Editing a minibinder against a bacterial dinitrogenase iron-molybdenum cofactor biosynthesis domain-containing protein

The target was a bacterial dinitrogenase iron-molybdenum cofactor biosynthesis domain-containing protein, or possibly one domain of it.

Target sequence: MLNMSNVRLAIPSVRPGGLSAECSGHFGRCDCFTIVEINDGKRVKDTVIDNPPHYEGGCLRPVNLLSEHQVNALVVQGIGAWPLSGFRQAGIEVYQANEPTVQKVVDAFCAGKISPIDDRQVCQHH

Starting minibinder sequence: HKKKHKKKHKKKHKKKHKERKKDMKKFYKFSQDEEASADELDKFKKDLAKKYGPKTAKRLFALGMKMAMQGFKSEDEMEERLLKVLQ

Backbone model:
């Protein structure tokens, strides 16, 4: 169960990352992650971690990367069922938003306007 | 006398290994897919449980998930490690 009073939020970002950076639509192959610390609904700190290419790594490689940085929340534009289960298994709650910049995602998250992704928001085929 | 049974056994083993390799290759496909649907994944899980049994399918998915999170050197490495679950 995620404690929302102390959140380390990850946002897939375009290089160089940071609050002014463009959000990436790719959580697995993005340039970097902007990590935002939120305490009692207010941003207190931000930093950037690289998402460097590895050999034939899979789209779930960020699960371990983000866990190693004590991330407990991730905001994506879209995600499939297998990666979603991987993040949840690692204790990372996944949210969905389509904001253009990291700052706008953080603002919306802190305002309570972004909800955890549910099963109906995962990509589906008929 | 020709050893017909020996030829049949070799062909059967080669066909079985090729089929298993195809199944494990699908794990690689899913590991690369950021947006694979719940329906696609569920169908794959059910197919593996039918072929190998529910306990073995669960072990395959646990290992496949672990490898996808840790990374791997190549598609062949992933396939080889998954094939060992079936031994």
């Amino acid at each position: 169960m995620l404690n929302m009073s102390n959140v380390r939020l990850a946002i897939p970002s375009v290089r160089p990352g940071g609050l002014s950076a463009e959000c990436s639509g790719h959580f697995g192959r993005c340039d970097c992650f902007t990590i935002v610390e939120i305490n009692d609904g207010k941003r207190v700190k931000d930093t950037v971690i690289d998402n460097p290419p590895h050999y034939e790594g899979g789209c779930l490689r960020p699960v371990n990367l983000l866990s190693e940085h004590q991330v407990n929340a991730l905001v994506v534009q879209g995600i499939g069922a297998w990666p979603l289960s991987g993040f949840r298994q690692a204790g990372i709650e996944v949210y969905q938003a389509n904001e253009p910049t990291v700052q706008k995602v953080v603002d919306a998250f802190c305002a309570g306007k972004i909800s955890p992704i549910d099963d109906r928001q995962v990509c589906q085929h008929h | 006398h020709k050893k017909k049974h020996k030829k049949k056994h070799k062909k059967k083993h080669k066909k079985k290994h090729k089929e298993r390799k195809k199944d494990m290759k699908k794990f690689y496909k899913f590991s690369q897919d950021e947006e694979a649907s719940a329906d696609e994944l569920d169908k794959f899980k059910k197919d593996l449980a039918k072929k190998y049994g529910p306990k073995t399918a669960k072990r395959l998915f646990a290992l496949g998930m672990k490898m996808a999170m840790q990374g791997f050197k190549s598609e062949d490495e992933m396939e080889e490690r998954l094939l060992k679950v079936l031994q």

All structures and binding effects here were computed rather than measured, and may be mistaken.

The first variant combined the binder edits S31I and M69A. S31, in helix 1, had formed a backbone hydrogen bond with target C59, while M69, in helix 3, had rested against target L60 and V63 and hydrogen-bonded through its backbone to N64. This variant was expected to be a weaker binder than the starting design, which remained the current lead. The model could not place it reliably on the target. Alanine may have left a hydrophobic patch uncovered, but the two edits could not be judged separately.

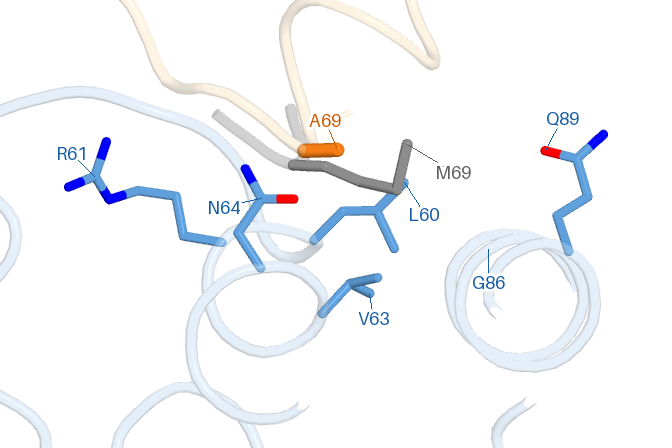
M69A is shown near target L60, V63 and N64, with the old side chain gray, the new one orange and target residues blue. The close-ups each come from a single predicted structure, whose polar contacts are dashed; the text goes by what most predictions agree on, which may be fewer bonds.

The next variant paired S31L, at the binder's backbone link to target C59, with P54T, at a helix 3 position that had no lasting target contact. The pair was predicted to be tolerated, without improving on the current lead. L31 gave up the bond to C59 but lay against target W82 and made a backbone hydrogen bond to it, perhaps an even trade. T54 stayed clear of the target.

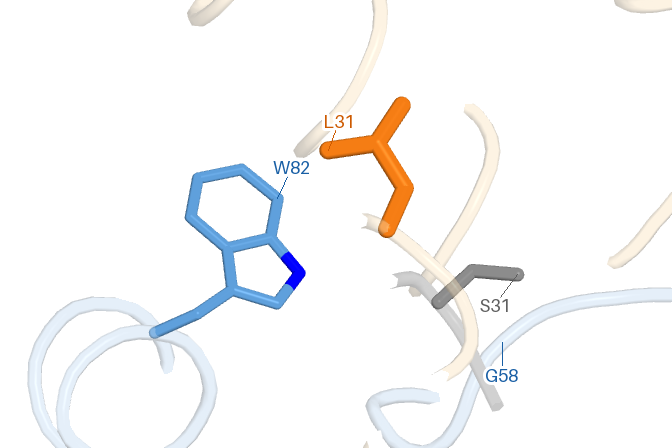
S31L is shown with target G58 and W82.

G71N added a side chain to a binder loop glycine that had only grazed target G57 and R61. By the model, this variant was less likely to bind, and it was set aside. N71 leaned on R61 and the binder shifted. Binder S31 and F44 gained contact with target W82, and binder Q32 moved its hydrogen bond from target G57 to G58, but S31 lost target C59 and binder M65 lost target G86. The added bulk may have pushed the binder into a poorer fit.

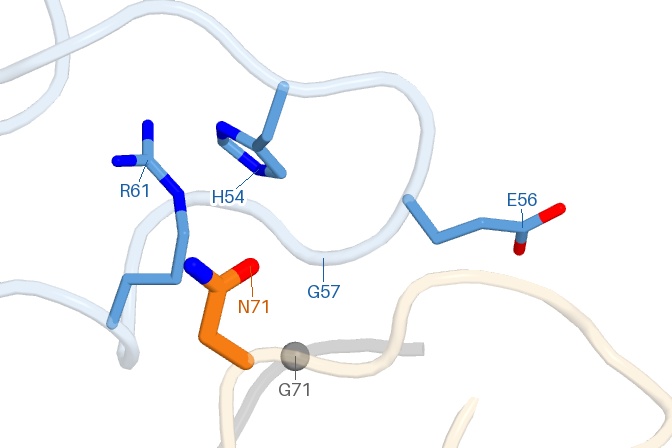
G71N is shown with target H54, E56, G57 and R61.

G64L replaced another binder glycine, this one in helix 3 and just within reach of target W82. The edit was predicted to be tolerated, and the current lead was unchanged. Leucine did pack against the tryptophan, but binder F27, F30, L41 and M65 already did so, and further cover may have had little to add.

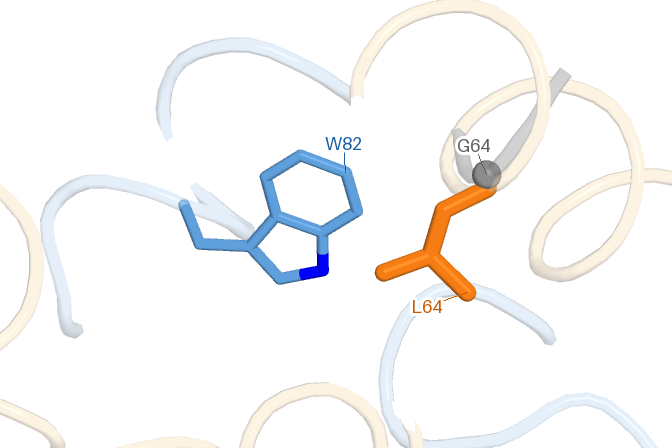
G64L is shown beside target W82.

D39S removed a negative charge from binder helix 2, where the aspartate had no persistent partner on the target. The variant was about as likely to bind as the current lead, by the model, and was not kept. Serine found no partner either, which probably explained the small effect, although binder M65 lost contact with target L60.

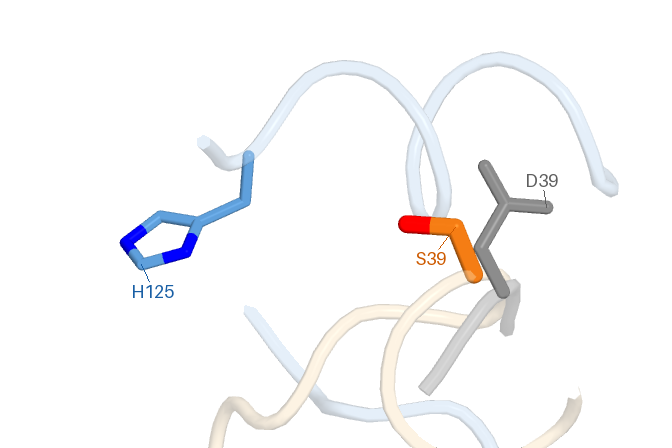
D39S is shown with target H125.

S31L was then made alone, again replacing the binder serine whose backbone bonded to target C59. It was expected to be neither a stronger nor a weaker binder, so the serine stayed. Leucine once more exchanged C59 for packing and a backbone hydrogen bond with target W82, while binder Q32 lost its bond to target G57. The position evidently had room for a larger hydrophobic group but gained nothing overall from this one.

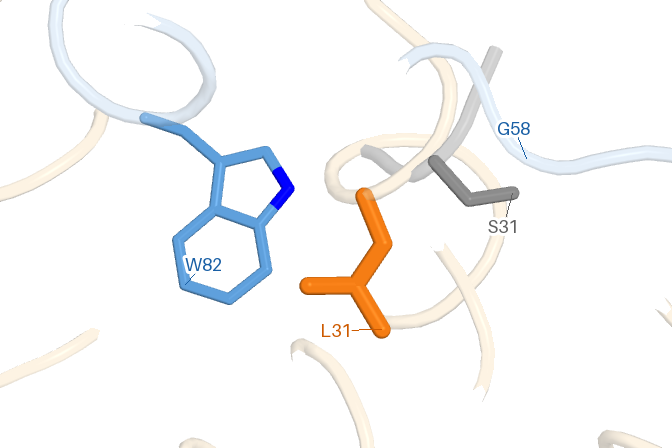
S31L is shown alongside target G58 and W82.

A36S added a hydroxyl group in the loop between binder helices 1 and 2, where alanine had shared a backbone hydrogen bond with target A81. This edit was predicted to be advantageous, and the variant became the current lead. Serine kept that bond and added one to the backbone of target W82. Binder A38 also gained a backbone bond with target C123, though binder M69 slipped off target L60. A small polar side chain probably suited this spot because it could reach the target's main chain without crowding the loop.

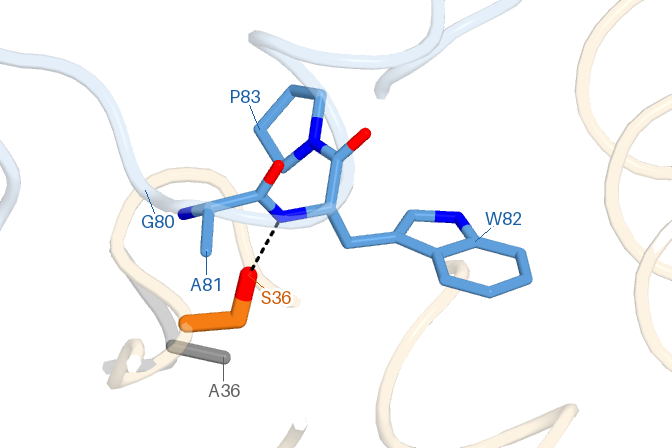
A36S is shown with target G80, A81, W82 and P83.

On that background, Y28K and S31N were made together in binder helix 1. Y28 had only brushed target E56, and S31 had made its backbone bond with target C59. The variant was expected to be a stronger binder and took over as the current lead, carrying both edits forward with A36S. N31 kept the C59 bond and also hydrogen-bonded to target W82, whereas K28 had no stable contact. Binder F72 gained packing against target E56, and binder Q32 lost its bond to target G57. Asparagine's ability to hold both C59 and W82 was a plausible cause, but its effect was not isolated from that of Y28K.

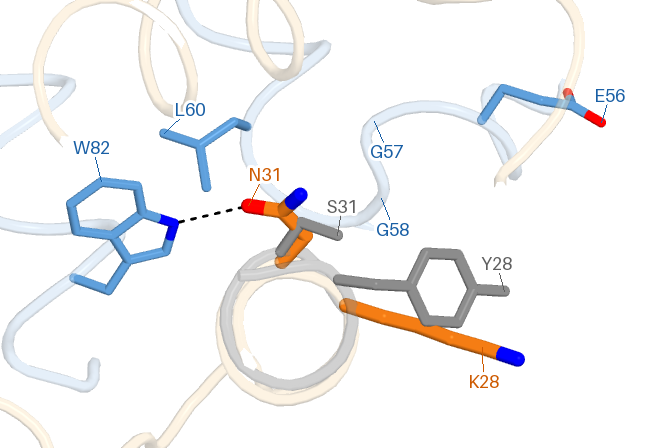
S31N and Y28K are shown with target E56, G57, G58, L60 and W82.

M69L altered a binder methionine that, in the current lead, touched target L60, V63 and G86 and made a backbone hydrogen bond to N64. Binding was less likely, by the model, and methionine was retained. Leucine preserved all of these contacts except L60, and binder F72 lost target E56. A shorter, branched side chain may have fitted this patch less well than flexible methionine, a reading also consistent with the earlier variant containing M69A.

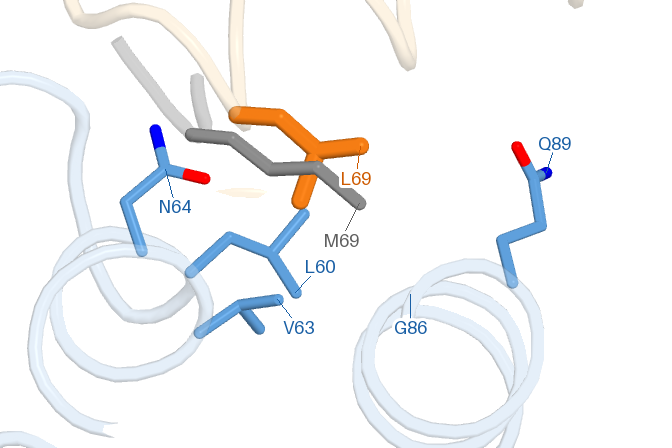
M69L is shown with target L60, V63, N64, G86 and Q89.

S37R placed a long, charged side chain in the binder loop, where serine had lightly touched target A81, C123, Q124 and H125. The model predicted the edit to be tolerated, and it was not carried forward. Arginine lay against H125, and binder S36 gained a hydrogen bond to the backbone of target A81. Contact with the target's C-terminal tail, which may be mobile, seemed to be worth little.

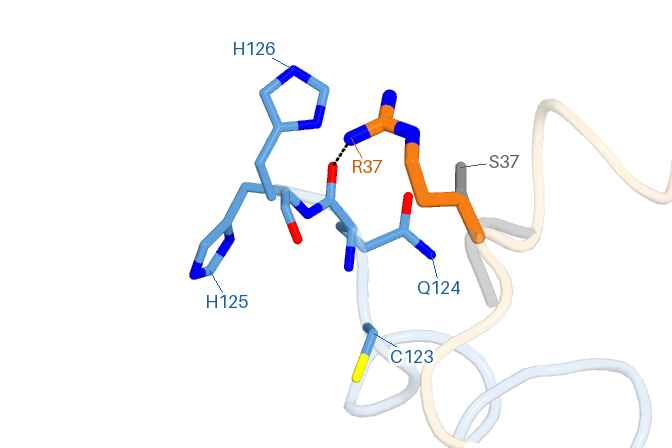
S37R is shown with target C123, Q124, H125 and H126.

F72H changed the binder loop residue that had rested on target E56 and G57. The result was expected to be a weaker binder, leaving the current lead in place. Histidine held no lasting contact with the target. Glycine leaves its backbone exposed, and a broad nonpolar ring probably covered that surface better than a smaller, more polar one.

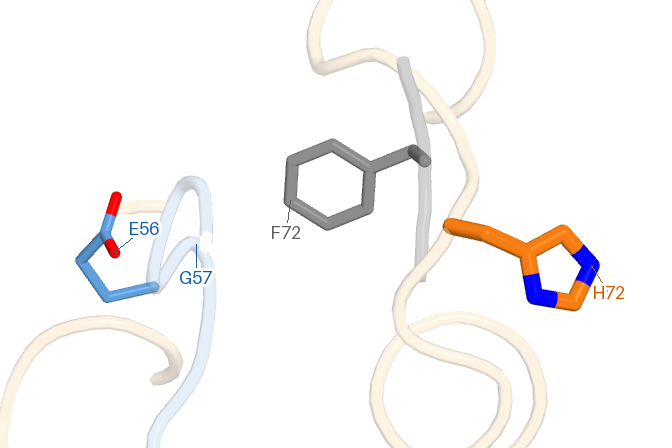
F72H is shown with target E56 and G57.

M65N replaced a helix 3 methionine of the binder that had spanned target L60, W82, S85 and G86. This edit was predicted to be severely damaging and was dropped. No dependable bound structure emerged, so new contacts could not be assigned. Asparagine is short and polar, and probably could neither fill the space between L60 and W82 nor satisfy its amide there.

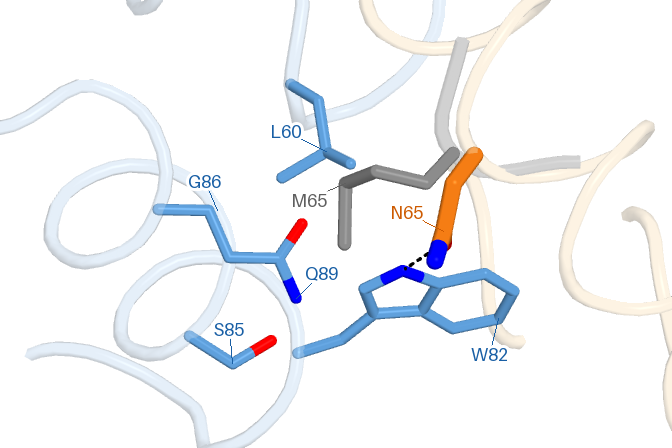
M65N is shown with target L60, W82, S85, G86 and Q89.

Another variant combined N31F with M65H. Binder N31 had hydrogen-bonded to target C59 and W82, and binder M65 had contacted target L60, W82, S85 and G86. It was much less likely to bind, by the model, and neither edit was kept. F31 retained the C59 bond and packed against W82 without hydrogen-bonding to it, while H65 reached only L60. Binder E34 lost a salt bridge with target R29, and binder S36 and M69 lost their bonds to target W82 and N64, respectively. The result agreed with a need for a long nonpolar side chain at 65, although N31F may have contributed.

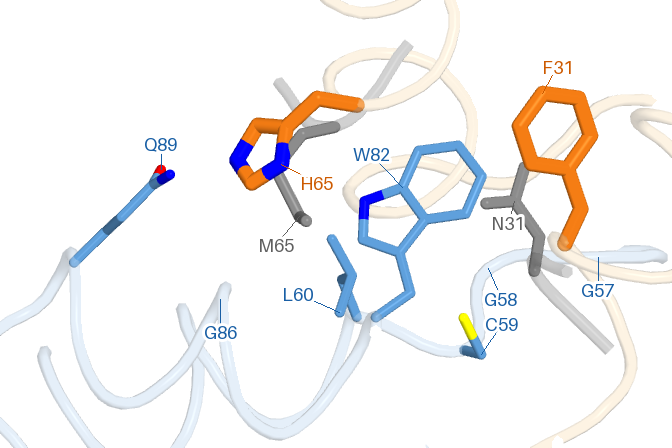
M65H and N31F are shown with target residues including C59, L60, W82 and G86.

E34D and E35S shortened neighboring binder loop residues. E34 had packed against target H26, F27 and G28, hydrogen-bonded to the backbone of target F27, G28 and R29, formed the salt bridge with R29, and shared a backbone bond with target G80. Binder E35 had merely skimmed target I79, G80 and C123. The variant was expected to be a far weaker binder and was discarded. D34 touched target F27 and C59 and kept the G80 bond, but lost the side-chain hydrogen bonds and salt bridge. S35 remained marginal, and binder S36 gained a bond to target A81. Aspartate was probably too short to deliver its charge into the target loop, though a cost from E35S could not be excluded.

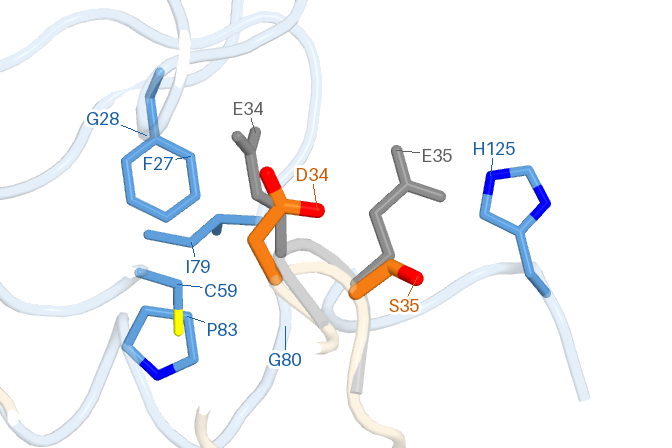
E34D and E35S are shown with target residues including F27, G28, C59 and G80.

E34M, made alone, exchanged the binder carboxylate bonded to the target's F27 to R29 loop for an uncharged side chain of similar length. It was predicted to be strongly damaging, so glutamate stayed. Methionine packed against target F27, G28 and C59 and kept the backbone bond with G80, but made none of the carboxylate's interactions. Binder S36 and F72 lost their contacts with target W82 and E56, respectively, while binder A68 gained a backbone bond with target L60. Filling the space was apparently not enough, since the loop's backbone NH groups and arginine favor an anion.

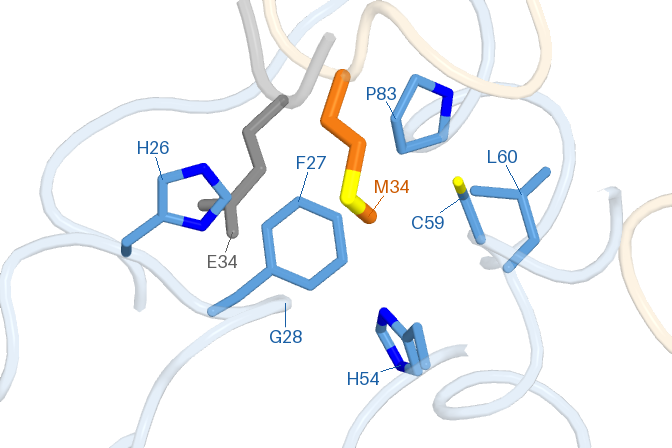
E34M is shown with target residues including H26, F27, G28 and C59.

N31S and A68E came as a pair. The first restored serine where binder N31 had bonded to target C59 and W82, and the second replaced a helix 3 alanine lying against target L60. By the model, binding became far less likely, and the current lead stood. S31 kept only the C59 bond, and E68 still touched L60. Binder F30 lost target W82, while binder M65 gained target Q89. A charge beside a hydrophobic leucine may have been costly, but so may the lost hydrogen bond, and the two were not separated.

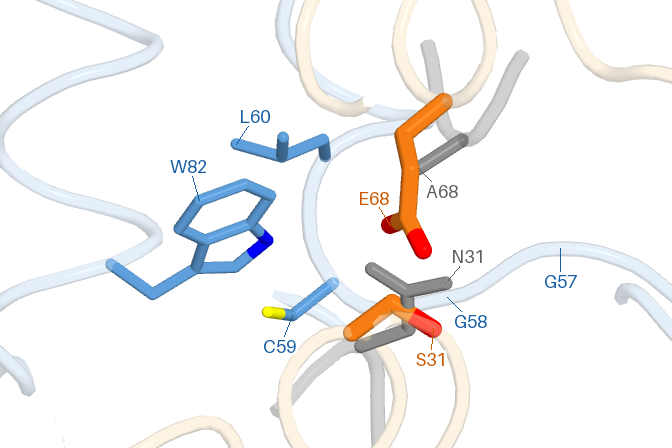
A68E and N31S are shown with target G57, G58, C59, L60 and W82.

F27M was combined with E34K. The binder's F27, in helix 1, had packed against target W82, and its E34 had gripped the target loop from H26 to R29. This variant was expected to be a much weaker binder and was not adopted. M27 still touched W82, but K34 left the loop and only grazed target G80. Binder D33 moved against target F27 and bonded to the G28 backbone, and binder A68 gained a backbone bond with target R61, while binder N31 and S36 lost their side-chain bonds to W82 and N31 also lost C59. A positive charge at a site suited to an anion was the likeliest cause, although F27M was never tested alone.

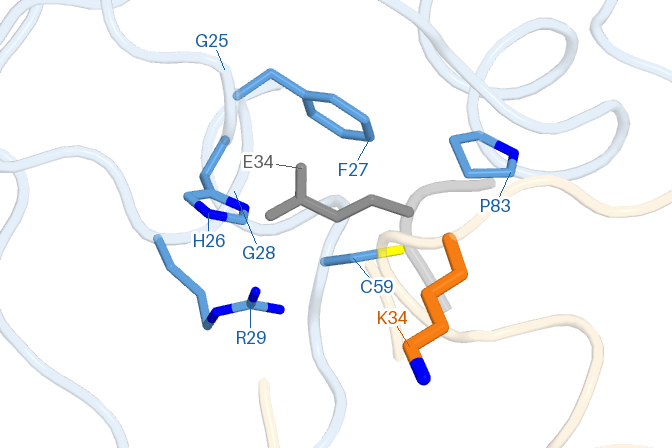
E34K is shown with target residues including H26, F27, G28 and R29.

The best design overall carried Y28K, S31N and A36S. It was expected to be a far stronger binder than the starting design, and its interface was modelled with confidence.

Final sequence: HKKKHKKKHKKKHKKKHKERKKDMKKFKKFNQDEESSADELDKFKKDLAKKYGPKTAKRLFALGMKMAMQGFKSEDEMEERLLKVLQ

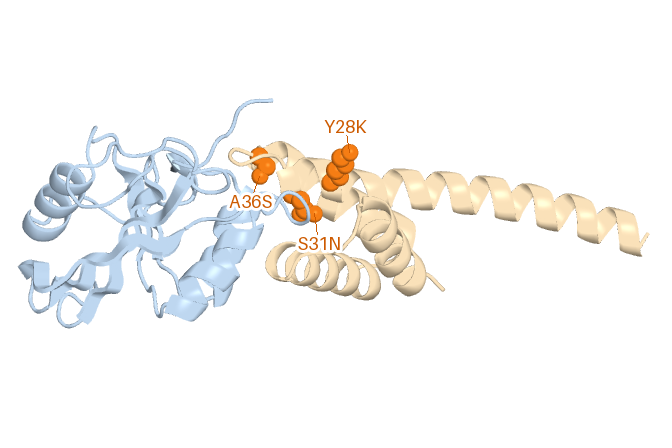
The final complex is shown with the target pale blue, the binder pale orange and the side chains that differ from the start as orange spheres.

The predictions favor a binder that meets two main needs of this target. One is polar: glutamate at binder position 34, with both the length and the charge to engage the backbone of target F27, G28 and R29 and the R29 side chain. The other is hydrophobic cover for target W82, L60 and V63, provided by binder F27, F30, L41, F61, M65, A68 and M69, with methionine preferred to the alternatives tried at 65 and 69. Around these, the model favors serine at 36 and, less certainly, asparagine at 31 for hydrogen bonds to target W82, along with phenylalanine at 72 over target E56 and G57. It disfavors shortening, neutralizing or reversing the charged side chain at 34, polar replacements at 65 or 72, asparagine in place of glycine at 71, and possibly a charge at 68. Extra packing from binder positions 31, 37 or 64 brought no predicted gain.